The starting design was a 63-residue minibinder modelled against a nucleotide-binding universal stress protein (UspA family) from Ectothiorhodospiraceae.

Target sequence: MINRILVAIDGSEHADKAVAMAAALAHRFDADLAIVHALLRGHIPPAIAELSSEPIPSVPPMTMGGASVDYQVPVAALEEIAGKLLEQAKATATAAGVKNVETSYHEGDPARVLLEAAKAHNADMIVMGSRGLGNLSGLLLGSVSHKVQQLFDGSVLTVK

Starting design: SPPPRVNIEFRGGAEQPTLSIRAKDPAKSVLLEALIPPDAEPADVAEAFRRLHRRALEAARRQ

Predicted complex (target, then binder):
């Protein structure tokens, strides 16, 4: 019996498909859905940088005679991006008829974040894209989905 | 007793969409596959998943 589904999102096309599938399953099983985003501070993939209301430089600007300045993405921009990704995914799940939808985000290694969130939610199943943003391999499972498949004590659904 | 653990793959973007389910335990010989119509709605895929997942869990328990 599947009662608690966790779905991982990162703004990629595979993650969007994973949300649609997780929502359909949660509705079909009358299950709770937890939507989780793992965010790595200090790197914003260009595909999601556009969700920030403020510009996010992809490289540090040079400001004085060849000198460089270290740049950190503001925490508010990171939180704004996470909020928009989660809001979009929650809207998809609600439109599919899921009764109980929770959202959260956490900074850290994606596999660890997902495994810890699944434990906290007592998830029976993790749903995720087979690849995420920034994955260079076109033919293989991403390292995150592979780790989750190996380490999660439950069912894992990967969506391509 | 807890249900058997499985890994599931849905290849929704391929020319021939497929749903496949494999037992996580390598000592178990469970691999089930279903062909999914290219025009299937998410609800239809979820129903196919339910049926195939039930069969996979039953097969894994018998081993």
């Amino acid at each position: 019996m599947i009662n608690r589904i966790l779905v991982a999102i990162d703004g990629s096309e595979h993650a969007d498909k994973a949300v649609a599938m997780a929502a359909a399953l949660a509705h079909r099983f009358d299950a709770d859905l937890a939507i989780v985003h793992a965010l790595l501070r200090g790197h914003i993939p260009p595909a999601i940088a556009e969700l920030s209301s403020e510009p996010i430089p992809s490289v540090p600007p040079m400001t004085m005679g060849g000198a460089s300045v270290d740049y950190q993405v503001p925490v508010a921009a990171l939180e704004e991006i996470a909020g928009k990704l989660l809001e979009q995914a929650k809207a998809t799940a609600t439109a599919a008829g899921v009764k109980n939808v929770e959202t959260s985000y956490h900074e850290g290694d994606p596999a660890r974040v997902l495994l810890e969130a699944a434990k906290a939610h007592n998830a029976d199943m993790i749903v995720m894209g087979s690849r995420g943003l920034g994955n260079l391999s076109g033919l293989l499972l991403g390292s995150v989905s592979h780790k989750v498949q190996q380490l999660f004590d439950g069912s894992v659904l990967t969506v391509k | 007793s807890p249900p058997p653990r499985v890994n599931i793959e849905f290849r929704g973007g391929a020319e021939q969409p497929t749903l496949s389910i494999r037992a996580k335990d390598p000592a178990k010989s469970v691999l089930l596959e279903a062909l999914i119509p290219p025009d299937a709605e998410p609800a239809d895929v979820a129903e196919a998943f339910r049926r195939l997942h039930r069969r996979a869990l039953e097969a894994a328990r018998r081993q």

All structures and binding effects described here were predicted by a model, and experiments might show otherwise.

The binder's first strand ran alongside the target's last, with backbone hydrogen bonds joining binder V6, I8 and F10 to target V156, T158 and K160. A binder helix laid V45, A46, F49 and H53 over a nonpolar patch that included target I2, M21, L25 and F29. From the binder's loops, R5 and K24 reached the target segment spanning Q149 to G154. Each mutant carried one binder mutation and was compared with the current lead, initially the starting design.

N7E was predicted to bind more weakly. In the binder's first strand, N7 had rested against target Q149, whereas glutamate only grazed Q149 and V156. The longer, charged side chain appeared to fit less well beside these uncharged residues.

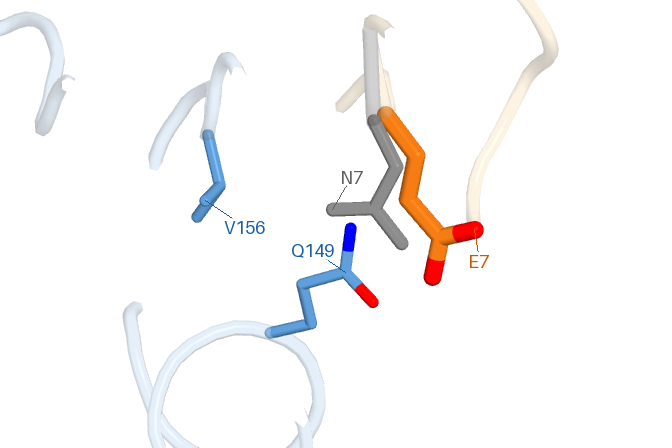
N7E beside target Q149 and V156, with the old side chain in gray, the new one in orange and target residues in blue. In every panel, a dashed line is a polar contact in that particular model; the discussion ignores those that don't recur across predictions.

K24M was computed to be strongly unfavorable. The loop lysine had donated hydrogen bonds to the backbone of target Q149, F152 and G154, which a methionine side chain cannot do, and no stable contact remained. Binder R5 also lost its salt bridge to target D153, although binder R11 gained contact with target K160.

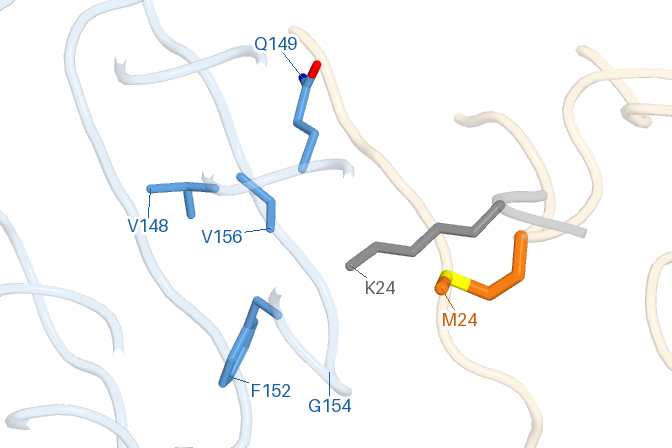
K24M with target Q149, F152 and G154.

With K24N, the modelled interface deteriorated sharply. Asparagine merely brushed the target residues that lysine had bonded to. Polarity alone thus seemed insufficient, probably because the backbone carbonyls there favored lysine's reach and positive charge.

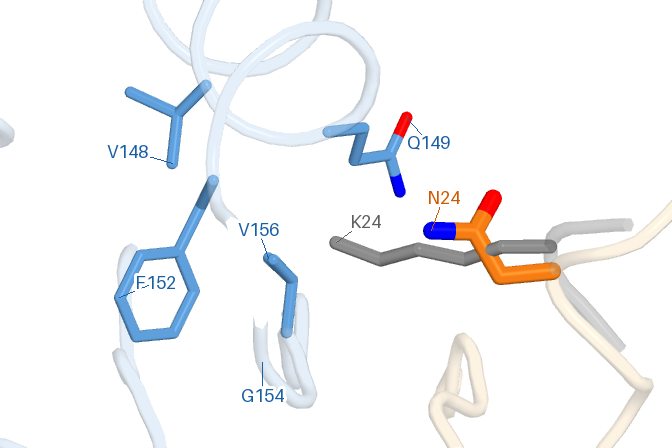
K24N near target Q149, F152 and G154.

G13E was predicted to be beneficial, and this mutant became the current lead. The loop position kept its backbone hydrogen bond with target K160, while the new side chain lay against target K17 and formed a salt bridge with it. That charge pairing, unavailable to glycine, plausibly explained the gain. The backbone of binder V6 also acquired a hydrogen bond to target S155.

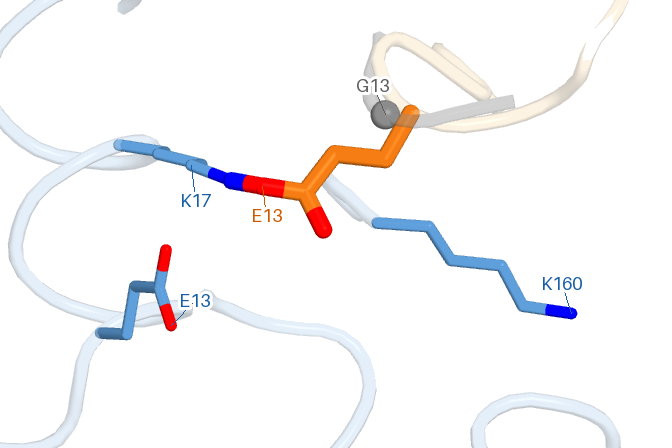
Binder mutation G13E with the target's E13, K17 and K160.

The N7T mutant was predicted to bind more weakly than the new lead. Threonine made only glancing contact with target Q149 and V156, giving up asparagine's closer fit against Q149. One hydrogen bond from the backbone of binder I8 to target T158 also disappeared.

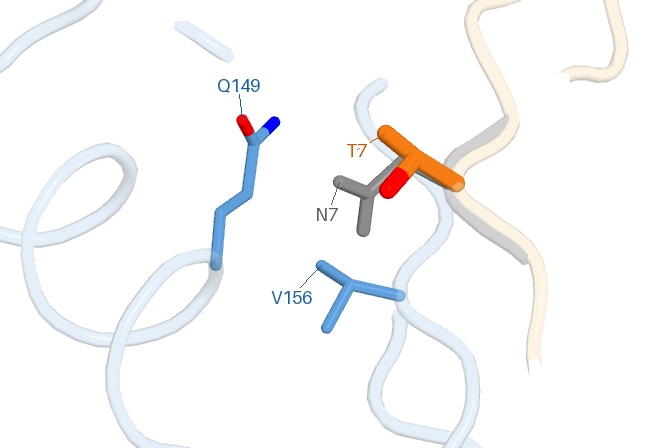
N7T next to target Q149 and V156.

R5Y was computed to be unfavorable. Like arginine, tyrosine lay against the target loop at D153 and G154, but its neutral ring could not form the salt bridge to D153. This suggested that charge contributed beyond simple contact.

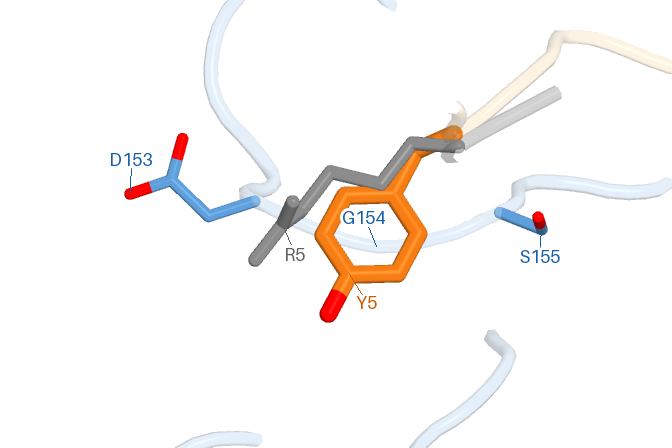
R5Y with target D153, G154 and S155.

The modelled interface deteriorated with E9Q. This strand glutamate had formed a salt bridge with target K160, whereas glutamine only skimmed target L157, T158 and K160. Because the two side chains are similar in size, the missing charge was the likely cause.

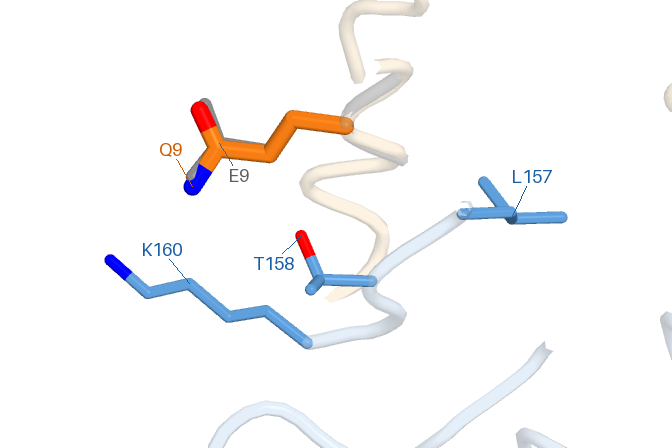
E9Q alongside target L157, T158 and K160.

N7V was predicted to be neutral and was not carried forward. Valine preserved the contact with target Q149 that glutamate and threonine had loosened. As in N7T, binder I8 lost a hydrogen bond to target T158, so the fit against Q149 seemed the better explanation for the differences among these mutants.

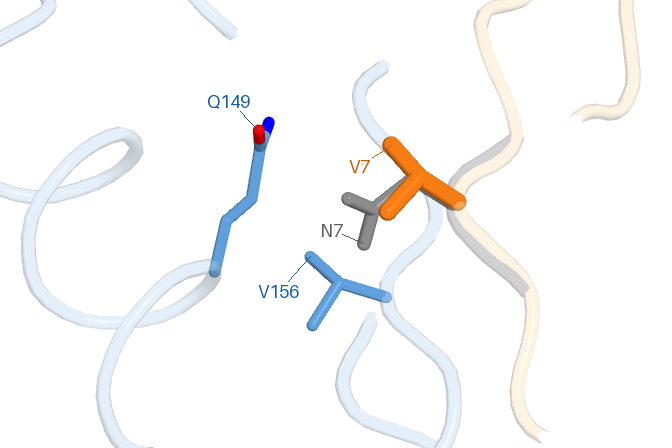
N7V beside target Q149 and V156.

K24F was predicted to be highly deleterious. The mutant could not be placed reliably on the target, so its contacts could not be interpreted. Phenylalanine cannot supply lysine's hydrogen bonds to the target backbone, a possible cause consistent with K24M and K24N.

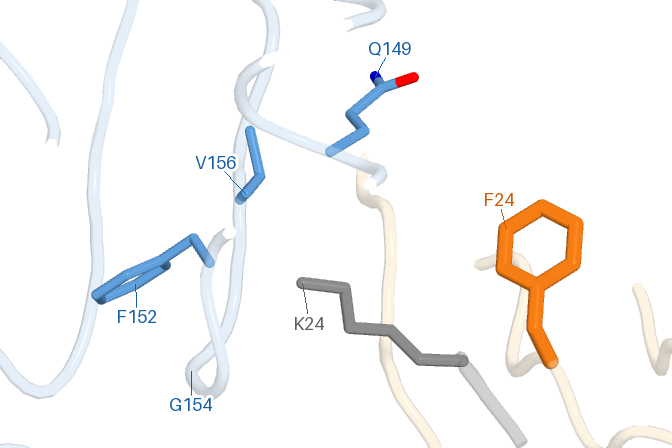
K24F with target Q149, F152, G154 and V156.

Reversing a charge with R5E was computed to be very unfavorable. The salt bridge and close contact with target D153 vanished, leaving glutamate at the fringe of target G154 and S155. Repulsion from D153 may explain why this mutant fared worse than the uncharged R5Y.

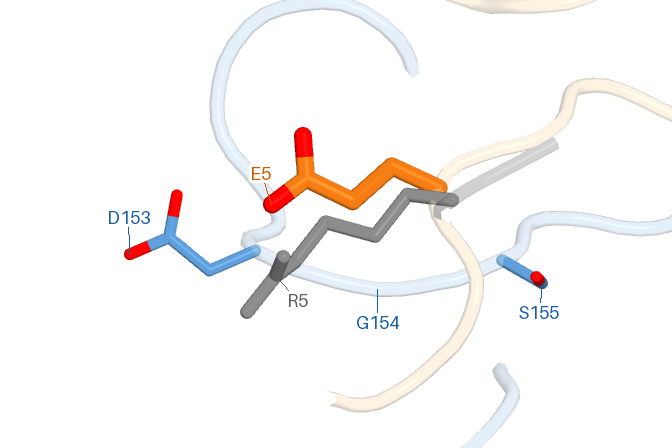
R5E near target D153, G154 and S155.

R50Y left the modelled interface about as favorable as before, and the current lead was retained. On the binder helix, tyrosine leaned on target R28 and F29 as arginine had, and binder P42 gained contact with target A20. Removing a positive charge from beside target R28 brought no evident net benefit.

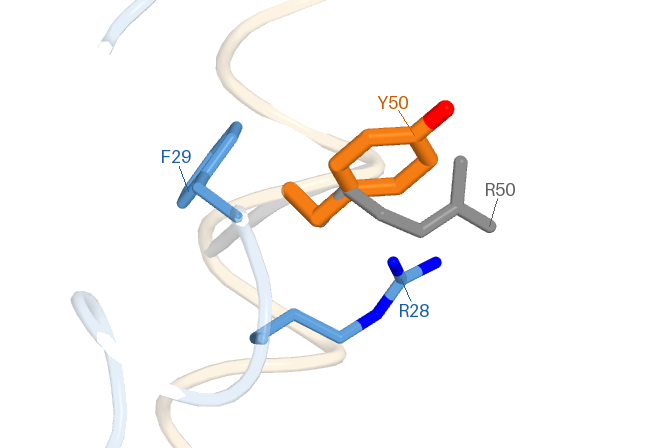
R50Y with target R28 and F29.

The I8F mutant was predicted to bind more weakly. Phenylalanine kept isoleucine's contact with target L157 and also reached target M125 and S155. However, hydrogen bonds from binder I8 to target T158 and from binder V6 to target V156 were lost, while binder N7 gained one to the V156 backbone. The bulkier ring may have strained the paired strands, even though its own backbone pairing survived.

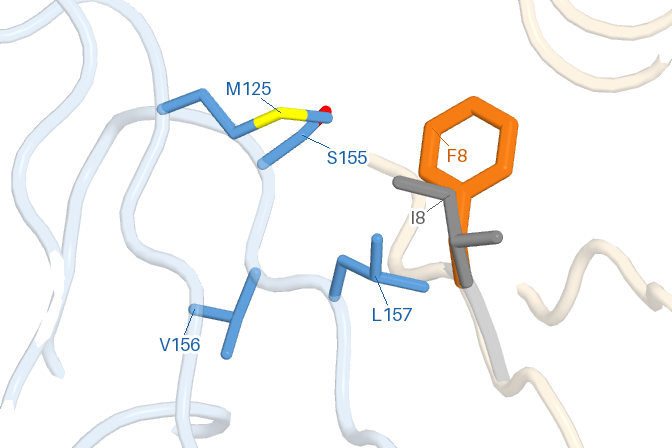
I8F among target M125, S155, V156 and L157.

With V6K, the modelled interface deteriorated severely. The valine backbone had hydrogen-bonded to target S155 and V156, but lysine made no lasting contact, and the binder adopted a different pose. A charged side chain here may have been incompatible with the original strand pairing.

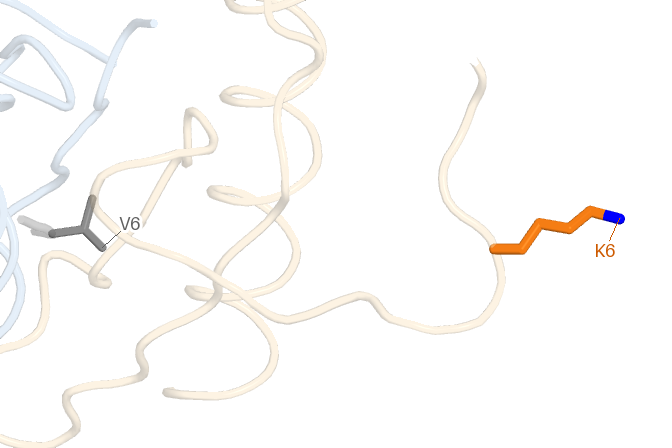
V6K, with the previous binder superimposed on the new pose and no target residue near enough to draw.

A46F was predicted to bind much more weakly. Alanine on the binder helix had nestled against target A24 and L25, whereas phenylalanine met L25 and R28. Binder V45, R5 and V6 lost contacts with target M21, G154 and S155, respectively, although binder H53 gained a hydrogen bond to S155. Such scattered changes suggested that the ring was too large for the site and displaced the binder.

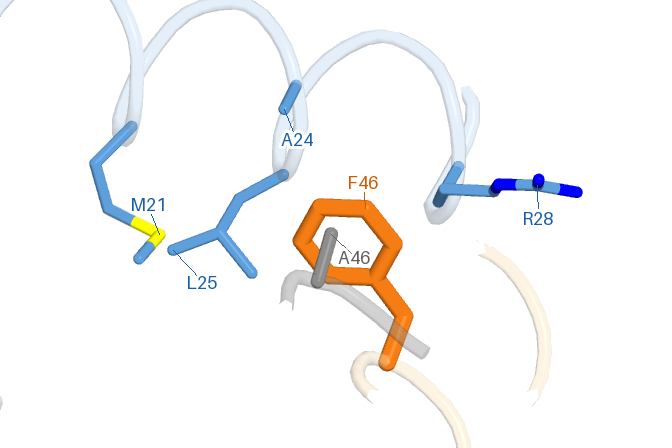
A46F with target M21, A24, L25 and R28.

F10Y was computed to be favorable and joined G13E in the current lead. Tyrosine retained this strand position's contact with target M21 and its backbone hydrogen bonds with target T158 and K160. Binder P42 came against target A20, but that had also occurred in the neutral R50Y. With no target partner evident for the added hydroxyl, the contacts did not clearly explain the gain.

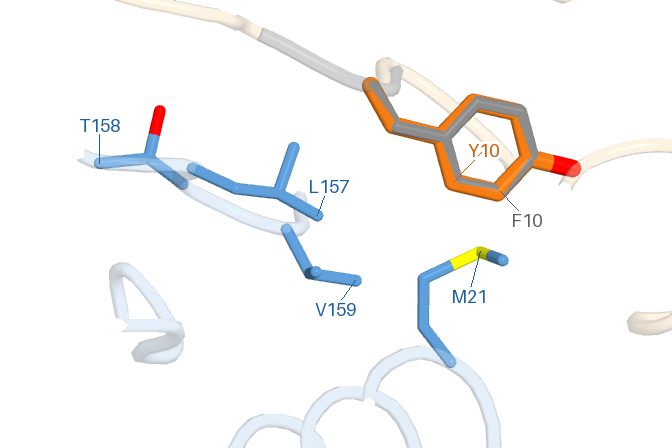
F10Y among target M21, L157, T158 and V159.

The modelled interface improved with V6F, which was also kept. Phenylalanine made the same backbone hydrogen bonds to target S155 and V156 as valine, so the contacts left the improvement unexplained. Taken with V6K, the result suggested that this position accommodated nonpolar bulk better than positive charge.

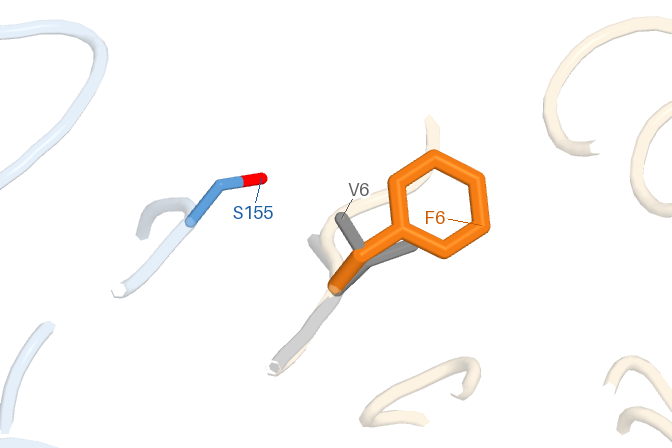
V6F beside target S155.

The best design overall combined V6F, F10Y and G13E. It was predicted to bind far more tightly than the starting design, and its interface was modelled with confidence.

Final design: SPPPRFNIEYRGEAEQPTLSIRAKDPAKSVLLEALIPPDAEPADVAEAFRRLHRRALEAARRQ

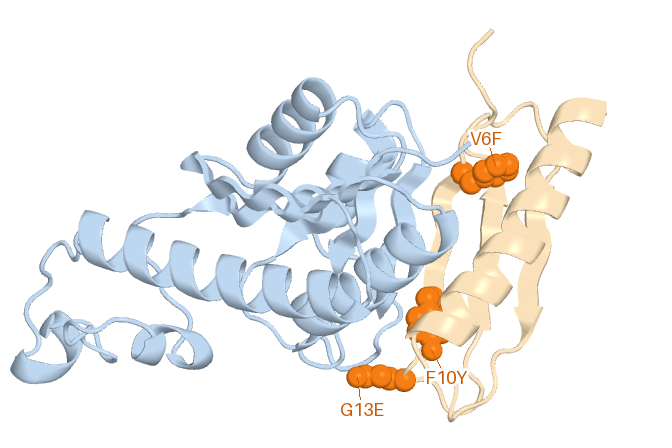
The final complex, with the target in pale blue, the binder in pale orange and the side chains changed by V6F, F10Y and G13E as orange spheres.

Overall, the predictions favored a binder strand paired with the target backbone from V156 to K160. Along that strand, they preferred phenylalanine at position 6, asparagine or valine at 7 against target Q149, isoleucine at 8 against target L157, and tyrosine at 10 against target M21. They also favored complementary charges, with binder R5, E9 and E13 facing target D153, K160 and K17, respectively, and a lysine at binder position 24 to bond with the backbone of target Q149, F152 and G154. On the binder helix, a small residue suited position 46, and either arginine or tyrosine served at 50; binder V45 and F49 covered the nonpolar patch but were not varied. The changes most strongly disfavored in the predictions were replacing binder K24, placing a negative charge at position 5 or a lysine at 6, and crowding position 46 with an aromatic ring.